# A nanobody against a helix-turn-helix regulator

A protein surface that mixes aliphatic side chains, charges and exposed backbone poses a double problem. A partner must cover the nonpolar parts while replacing the hydrogen bonds that the polar parts make with water. The site studied here, on a helix-turn-helix transcriptional regulator from *Paracoccus pantotrophus*, was of this kind. All structures and binding effects described below were computed, and none was measured.

Target sequence: MKLRAIRESKGLSQAQLGELIGKDQATVQRAETMHKSAKLETYIACADALGVELSDIFTESRSDEEALLVIAYRSASSAARSRVLANLSEAEALPTEDDSRAKKADKGLGG

Starting nanobody: QVQLQESGGGLVQPGGSLRLSCAASGTDFSSDIMGWYRQAPGKERELVASINTRGTGRYAESVEGRFTISRDNVKNTLYLQMNSLKPEDTAMYYCRDVGDDSWGQGTQVTVSS

Here is the predicted structure of the unmutated complex.
Amino acid sequence: MKLRAIRESKGLSQAQLGELIGKDQATVQRAETMHKSAKLETYIACADALGVELSDIFTESRSDEEALLVIAYRSASSAARSRVLANLSEAEALPTEDDSRAKKADKGLGG
Amino acid sequence: QVQLQESGGGLVQPGGSLRLSCAASGTDFSSDIMGWYRQAPGKERELVASINTRGTGRYAESVEGRFTISRDNVKNTLYLQMNSLKPEDTAMYYCRDVGDDSWGQGTQVTVSS
Repeated sequence: MKLRAIRESKGLSQAQLGELIGKDQATVQRAETMHKSAKLETYIACADALGVELSDIFTESRSDEEALLVIAYRSASSAARSRVLANLSEAEALPTEDDSRAKKADKGLGG
Repeated sequence: QVQLQESGGGLVQPGGSLRLSCAASGTDFSSDIMGWYRQAPGKERELVASINTRGTGRYAESVEGRFTISRDNVKNTLYLQMNSLKPEDTAMYYCRDVGDDSWGQGTQVTVSS
């Protein structure tokens, strides 16, 4: 998730980005933290206001598995989405070869 | 130091058109998100339109379909084409460089019979 980094690179506060999309700071904060209540239309509006593609916001990881996960997540109900996020939070305790996975975010040149 | 200067305001009849201009200097204009704001007497200043660095505009509901924001990155100039003007569009119109929080002095638009 790169929404915060992109916003900061444009010199905007959360409140200023909210103003540009007709929303408050809290709405932008929820989008930046991927809160379960954040709507896809908010991410689209943020991308439009910032002059980037929606994919630029989500380019931290671009593996085929992650692309399929995003498609499935977007098609899922709110309850299923909430379960997926909860399950992933519990699973984060795996041993850290995370340097290789975290470094894939540096390769986010997808258009 | 950022300087923004609006022009093109005036008196116009309902249904008429005006084109506002905002000349920018002292900034890297092509890298900035720009906006037009307005303030009517006794009201708070409100966002009318914004434009990103790719030239895509976003609009307040009250002006969508009637106003068009644009930019010329060669001339460092922001524009607002205002069509089908209504008395409720009467306000002081301000140019803003949003990231720098810089404002112009304003140009008056008056829509009256």

Residues are numbered sequentially along each chain, without an antibody scheme. The site comprised the target's helical residues K10, Q16, E19, L20, I21, A45, D48, A49 and L50, and its loop residues G11, L12 and G51. The nanobody approached with all three CDRs and with framework residues Y37 and L47. Each round mutated the best nanobody so far, called the template, and was judged against it.

## Round 1: R54Y

In CDR2, R54 lay against target G51 and V52, hydrogen-bonded to the G51 backbone and formed a salt bridge with target E53. With tyrosine there, predicted binding was weaker, and the starting design remained the template. The variant could not be placed reliably, so any explanation is tentative, but a rigid, neutral ring may be a poor substitute for a flexible cation.

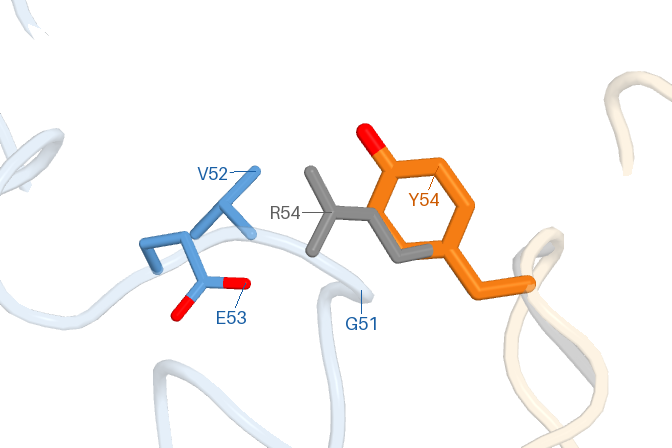
R54Y is overlaid on the earlier pose near target G51, V52 and E53, with the old side chain gray, the new one orange and target residues blue. These views use one predicted model apiece and draw its polar contacts as dashes; some don't hold up in repeat predictions, and the text doesn't count them.

## Round 2: S31I/G99S

S31 in CDR1 had no consistent contact with the target, while G99 in CDR3 only grazed target K10, G11 and L12. The double mutant scored above the template and replaced it. I31 also made no lasting contact, but S99 hydrogen-bonded to the backbone of target K10. That bond is a plausible source of the gain, although neither mutation was tested alone.

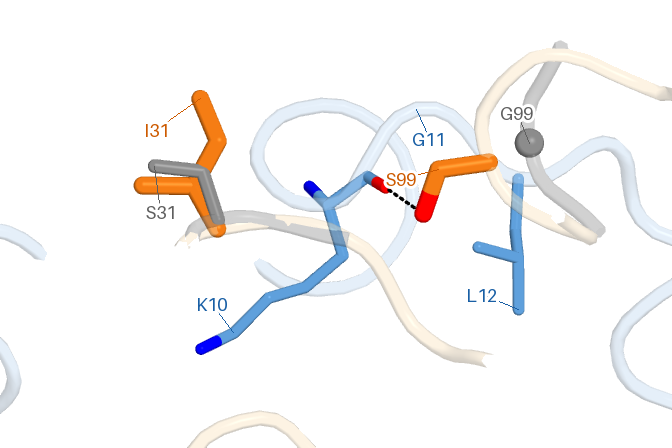
S31I/G99S is shown with target K10, G11 and L12, the old binder superposed on the new pose.

## Round 3: T56H

T56 in CDR2 just reached target D48. The predicted effect of histidine was positive, and the mutation was kept. H56 formed a hydrogen bond to D48, probably because the imidazole carried a donor farther toward the carboxylate than the short threonine could.

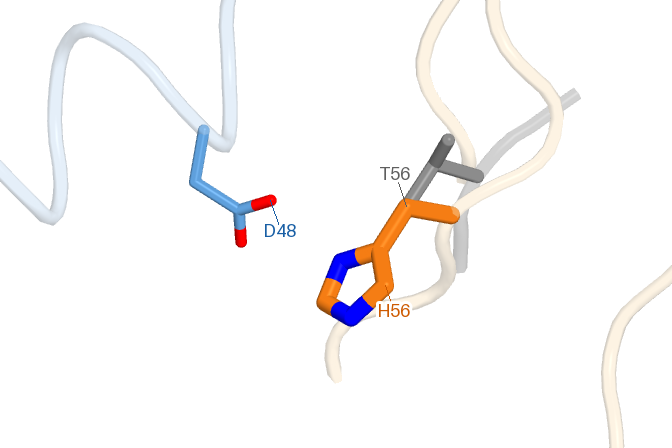
T56H is shown beside target D48.

## Round 4: S50R

S50, also in CDR2, brushed target L20. Predicted binding was greatly reduced by arginine, which was discarded. No dependable model of the complex emerged. A long, charged side chain presumably found too little room next to the leucine.

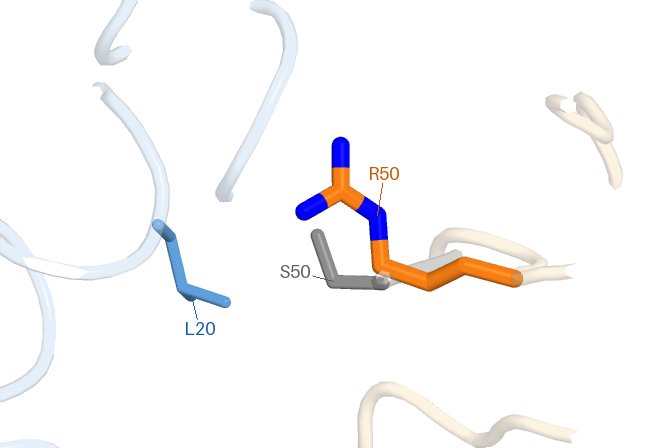
S50R is shown beside target L20.

## Round 5: I33L

I33 in CDR1 rested against target L12 and L50. Although leucine is an isomer of isoleucine, the variant scored far below the template and was dropped. L33 retained the contact with L12 but lost L50. Moving the side-chain branch evidently changed the fit, suggesting that hydrophobicity alone was insufficient here.

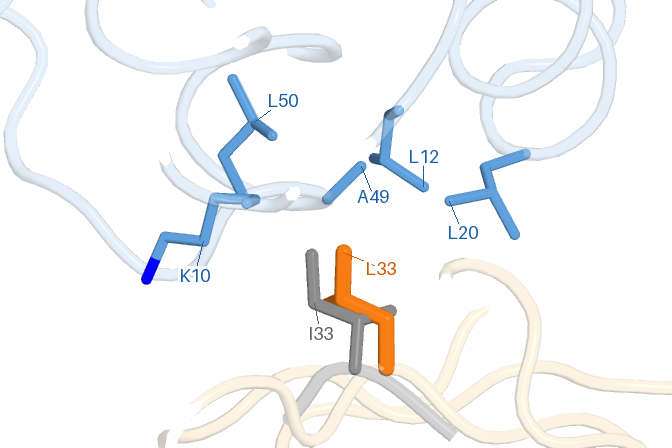
I33L is shown among target K10, L12, L20, A49 and L50.

## Round 6: V98N

V98 in CDR3 made nonpolar contact with target L12. Asparagine was expected to hurt binding, so valine stayed. N98 only skimmed target G11, L12, Q16 and L20. Elsewhere, binder I33 lost L12, while R54 gained contact with target V52. An amide probably gave up favorable hydration among the leucines without finding a compensating partner.

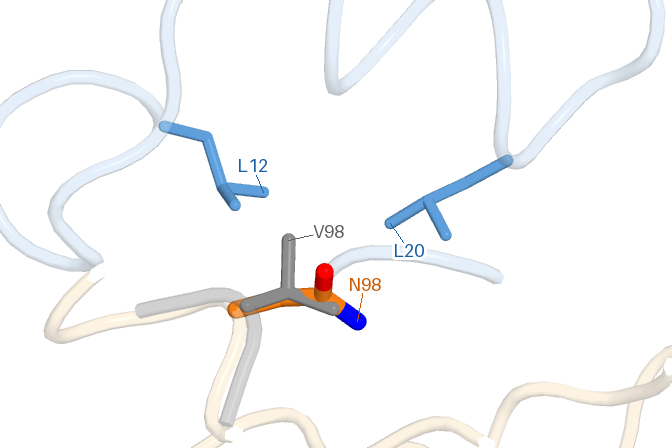
V98N is shown with target L12 and L20.

## Round 7: S50V

Valine was next substituted for S50, still in light contact with target L20. The predicted effect was strongly negative, and serine was retained. As with arginine, the binding geometry was left uncertain. Since a charged and a nonpolar replacement both fared badly, the position may have lacked space or depended on the serine hydroxyl.

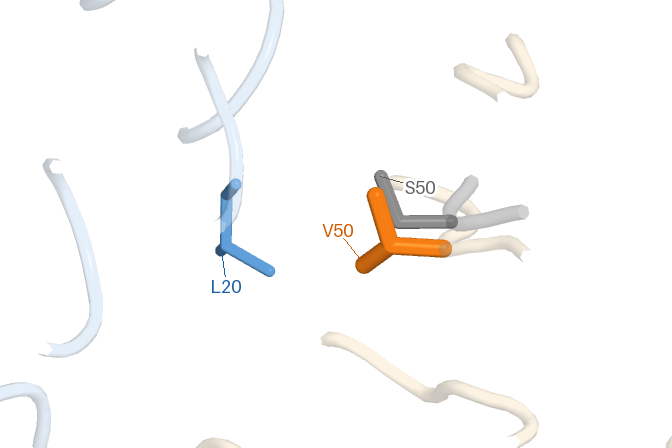
S50V is shown beside target L20.

## Round 8: T53D

T53 in CDR2 lay at the fringe of target K10 and S75. Aspartate improved predicted binding and entered the template. D53 formed a salt bridge with K10, so the likely benefit came from turning a marginal neutral contact into a complementary charge pair.

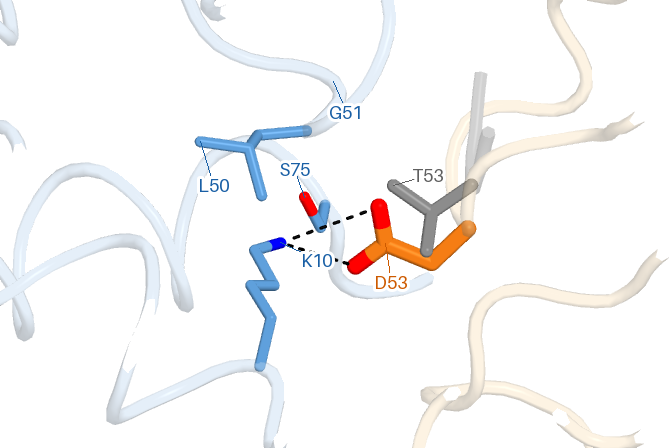
T53D is shown with target K10, L50, G51 and S75.

## Round 9: R54K/R58H

R54 now lay against target G51. R58, in the same CDR, hydrogen-bonded to the backbone of target L20, contacted D48 and A49, and formed a salt bridge with D48. Predicted binding was much weaker for the double mutant, and the template stood. No trustworthy pose was obtained. R58 had more interactions to lose, but this round could not separate the two mutations.

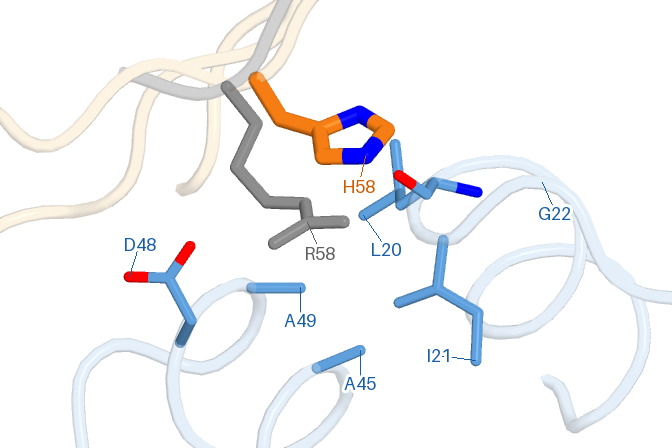
R58H is shown with target L20, I21, G22, A45, D48 and A49.

## Round 10: H56R

H56 held a hydrogen bond to target D48. The arginine variant scored below the template and was not adopted. Yet R56 formed a salt bridge with D48, and binder V98 gained contact with target L20. These contacts did not explain the loss, and they illustrate that an added charge pair need not be an advantage.

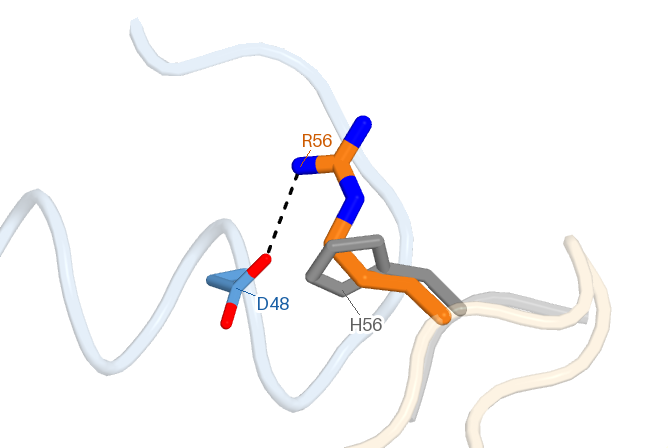
H56R is shown beside target D48.

## Round 11: R54K/D101T

R54 still rested on target G51, and D101 in CDR3 was in glancing contact with target Q16. Together the mutations gave stronger predicted binding, and both were carried forward. K54 hydrogen-bonded to the G51 backbone, while T101 remained peripheral to Q16.

Other contacts shifted too. Binder I33 exchanged target L12 for L20, L47 met target E19, and V98 made a backbone hydrogen bond to Q16, while Y37 lost its hydrogen bond and packing with E19. The gain may reflect this overall reseating and cannot be assigned to either mutation.

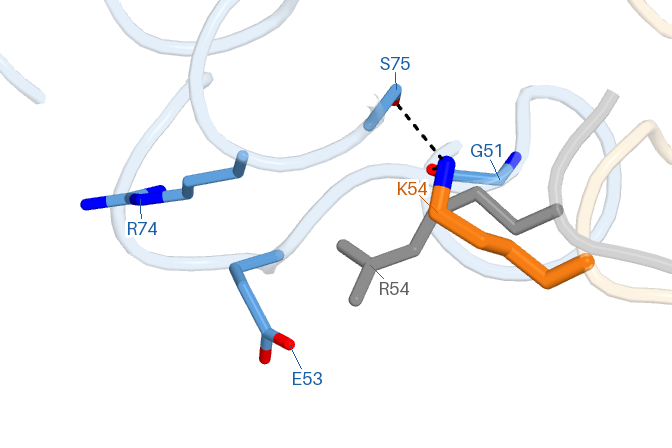
R54K is shown with target G51, E53, R74 and S75.

## Round 12: I33T

I33 now spanned target L20 and L50. Threonine sharply reduced predicted binding and was rejected. T33 kept L20 but lost L50, and binder N52 lost its packing against target G51, although Y37 recovered its hydrogen bond to target E19. Threonine shares isoleucine's β-branch but was probably too short and polar to cover both leucines.

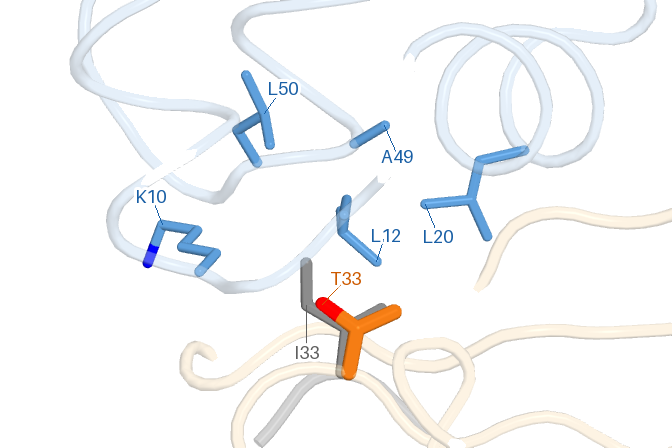
I33T is shown among target K10, L12, L20, A49 and L50.

## Round 13: I33F

Phenylalanine was then tried in place of I33, between target L20 and L50. The predicted effect was negative, though less so than for leucine or threonine, and isoleucine stayed. F33 touched both leucines and also target K10 and L12. Binder Y37 regained target E19, and N52 hydrogen-bonded to the target A49 backbone, but N52 and S99 lost packing against target G51 and G11, respectively. Keeping L50 may have limited the cost, while the bulky ring perhaps displaced neighboring loops.

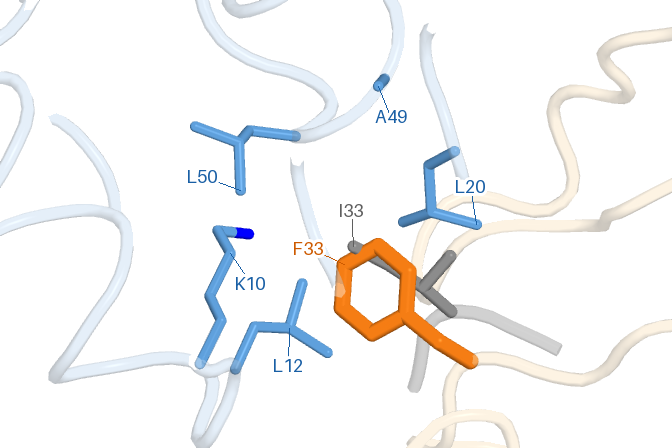
I33F is shown among target K10, L12, L20, A49 and L50.

## Round 14: R58V

In this template, R58 bonded to the backbone of target L20, lay along I21 and A49, and paired with D48. Valine was expected to hurt binding severely and was set aside. V58 made only faint contact with L20 and A49, and binder H56 lost its hydrogen bond to D48. A short hydrocarbon apparently supplied neither the reach nor the donors required.

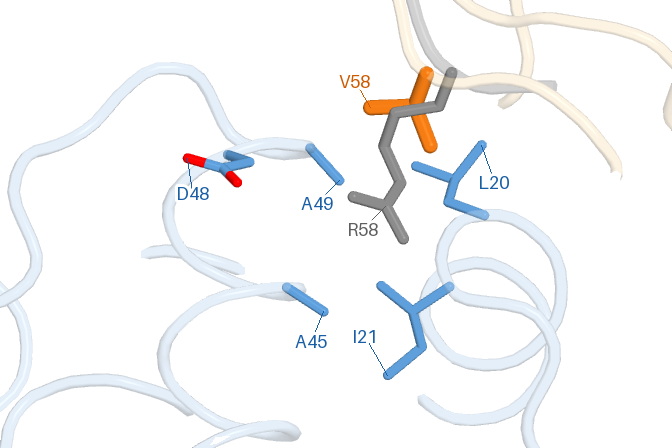
R58V is shown with target L20, I21, A45, D48 and A49.

## Round 15: H56K/R58Y

Both H56 and R58 engaged target D48, with R58 also contacting L20, I21 and A49. This pair of mutations scored far below the template, and neither was kept. K56 lay against D48 and formed a salt bridge, but Y58 merely grazed L20. Loss of the arginine's network was the likelier cause, although the lysine may have contributed.

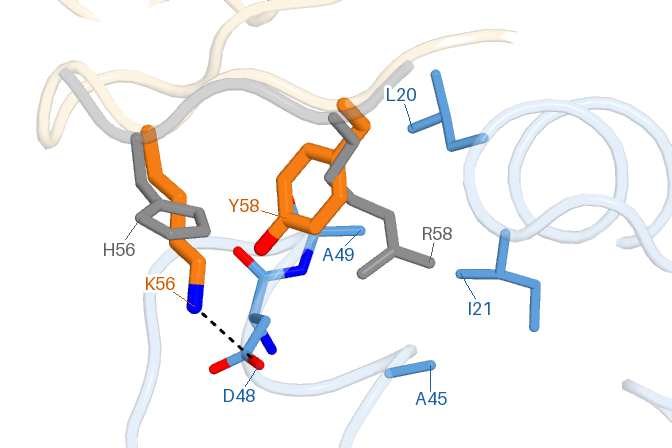
H56K/R58Y is shown with target L20, I21, A45, D48 and A49.

## Round 16: R58H

Histidine alone now replaced R58, which linked target L20, I21, D48 and A49. Predicted binding was much weaker, leaving the template unchanged. H58 touched D48 and hydrogen-bonded to it, but reached none of the others. Arginine's value thus seemed to lie in engaging both parts of the site at once, and its loss could account for round 9.

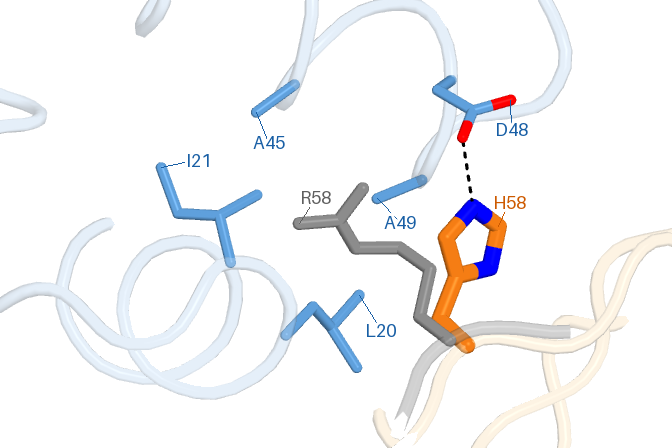
R58H is shown with target L20, I21, A45, D48 and A49.

## The resulting design

The best design was the template from round 11, carrying S31I/T53D/R54K/T56H/G99S/D101T. Its predicted binding was much stronger than that of the starting nanobody, and its interface was modelled with confidence.

Final nanobody: QVQLQESGGGLVQPGGSLRLSCAASGTDFSIDIMGWYRQAPGKERELVASINDKGHGRYAESVEGRFTISRDNVKNTLYLQMNSLKPEDTAMYYCRDVSDTSWGQGTQVTVSS

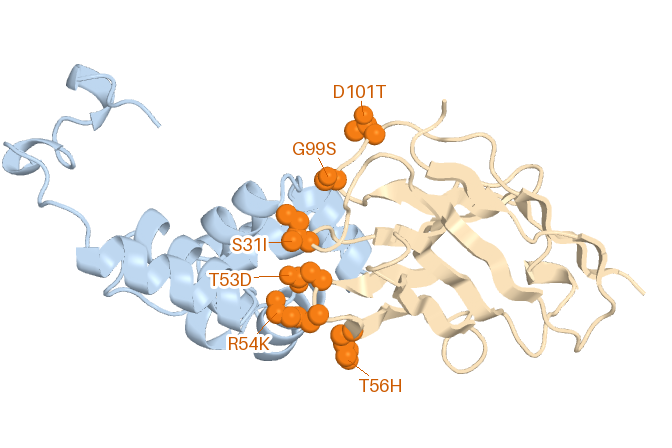
The final complex is shown with the target pale blue, the binder pale orange and the side chains that differ from the start as orange spheres.

## What this target asks of a binder

The predictions favored a closely fitted nonpolar center, with binder I33 against target L20 and L50, and binder L47 and V98 also covering L20. Around it, they favored arginine at binder position 58, linking the target's L20 backbone to D48, and histidine at 56 as a further partner for D48. Binder N52 and K54 bonded to the backbone of target D48 and G51, while V98 and D100 made backbone hydrogen bonds to target Q16.

Aspartate at binder position 53 was also favored, although neither its salt bridge nor the S99 hydrogen bond to target K10 persisted among the final model's main contacts. I31, K54, S99 and T101 were supported only as members of pairs.

The predictions argued against enlarging binder S50, reshaping I33 or replacing R58, and less strongly against tyrosine at 54, arginine at 56 and asparagine at 98. Overall, shape and reach appeared to matter more than additional contacts or charges.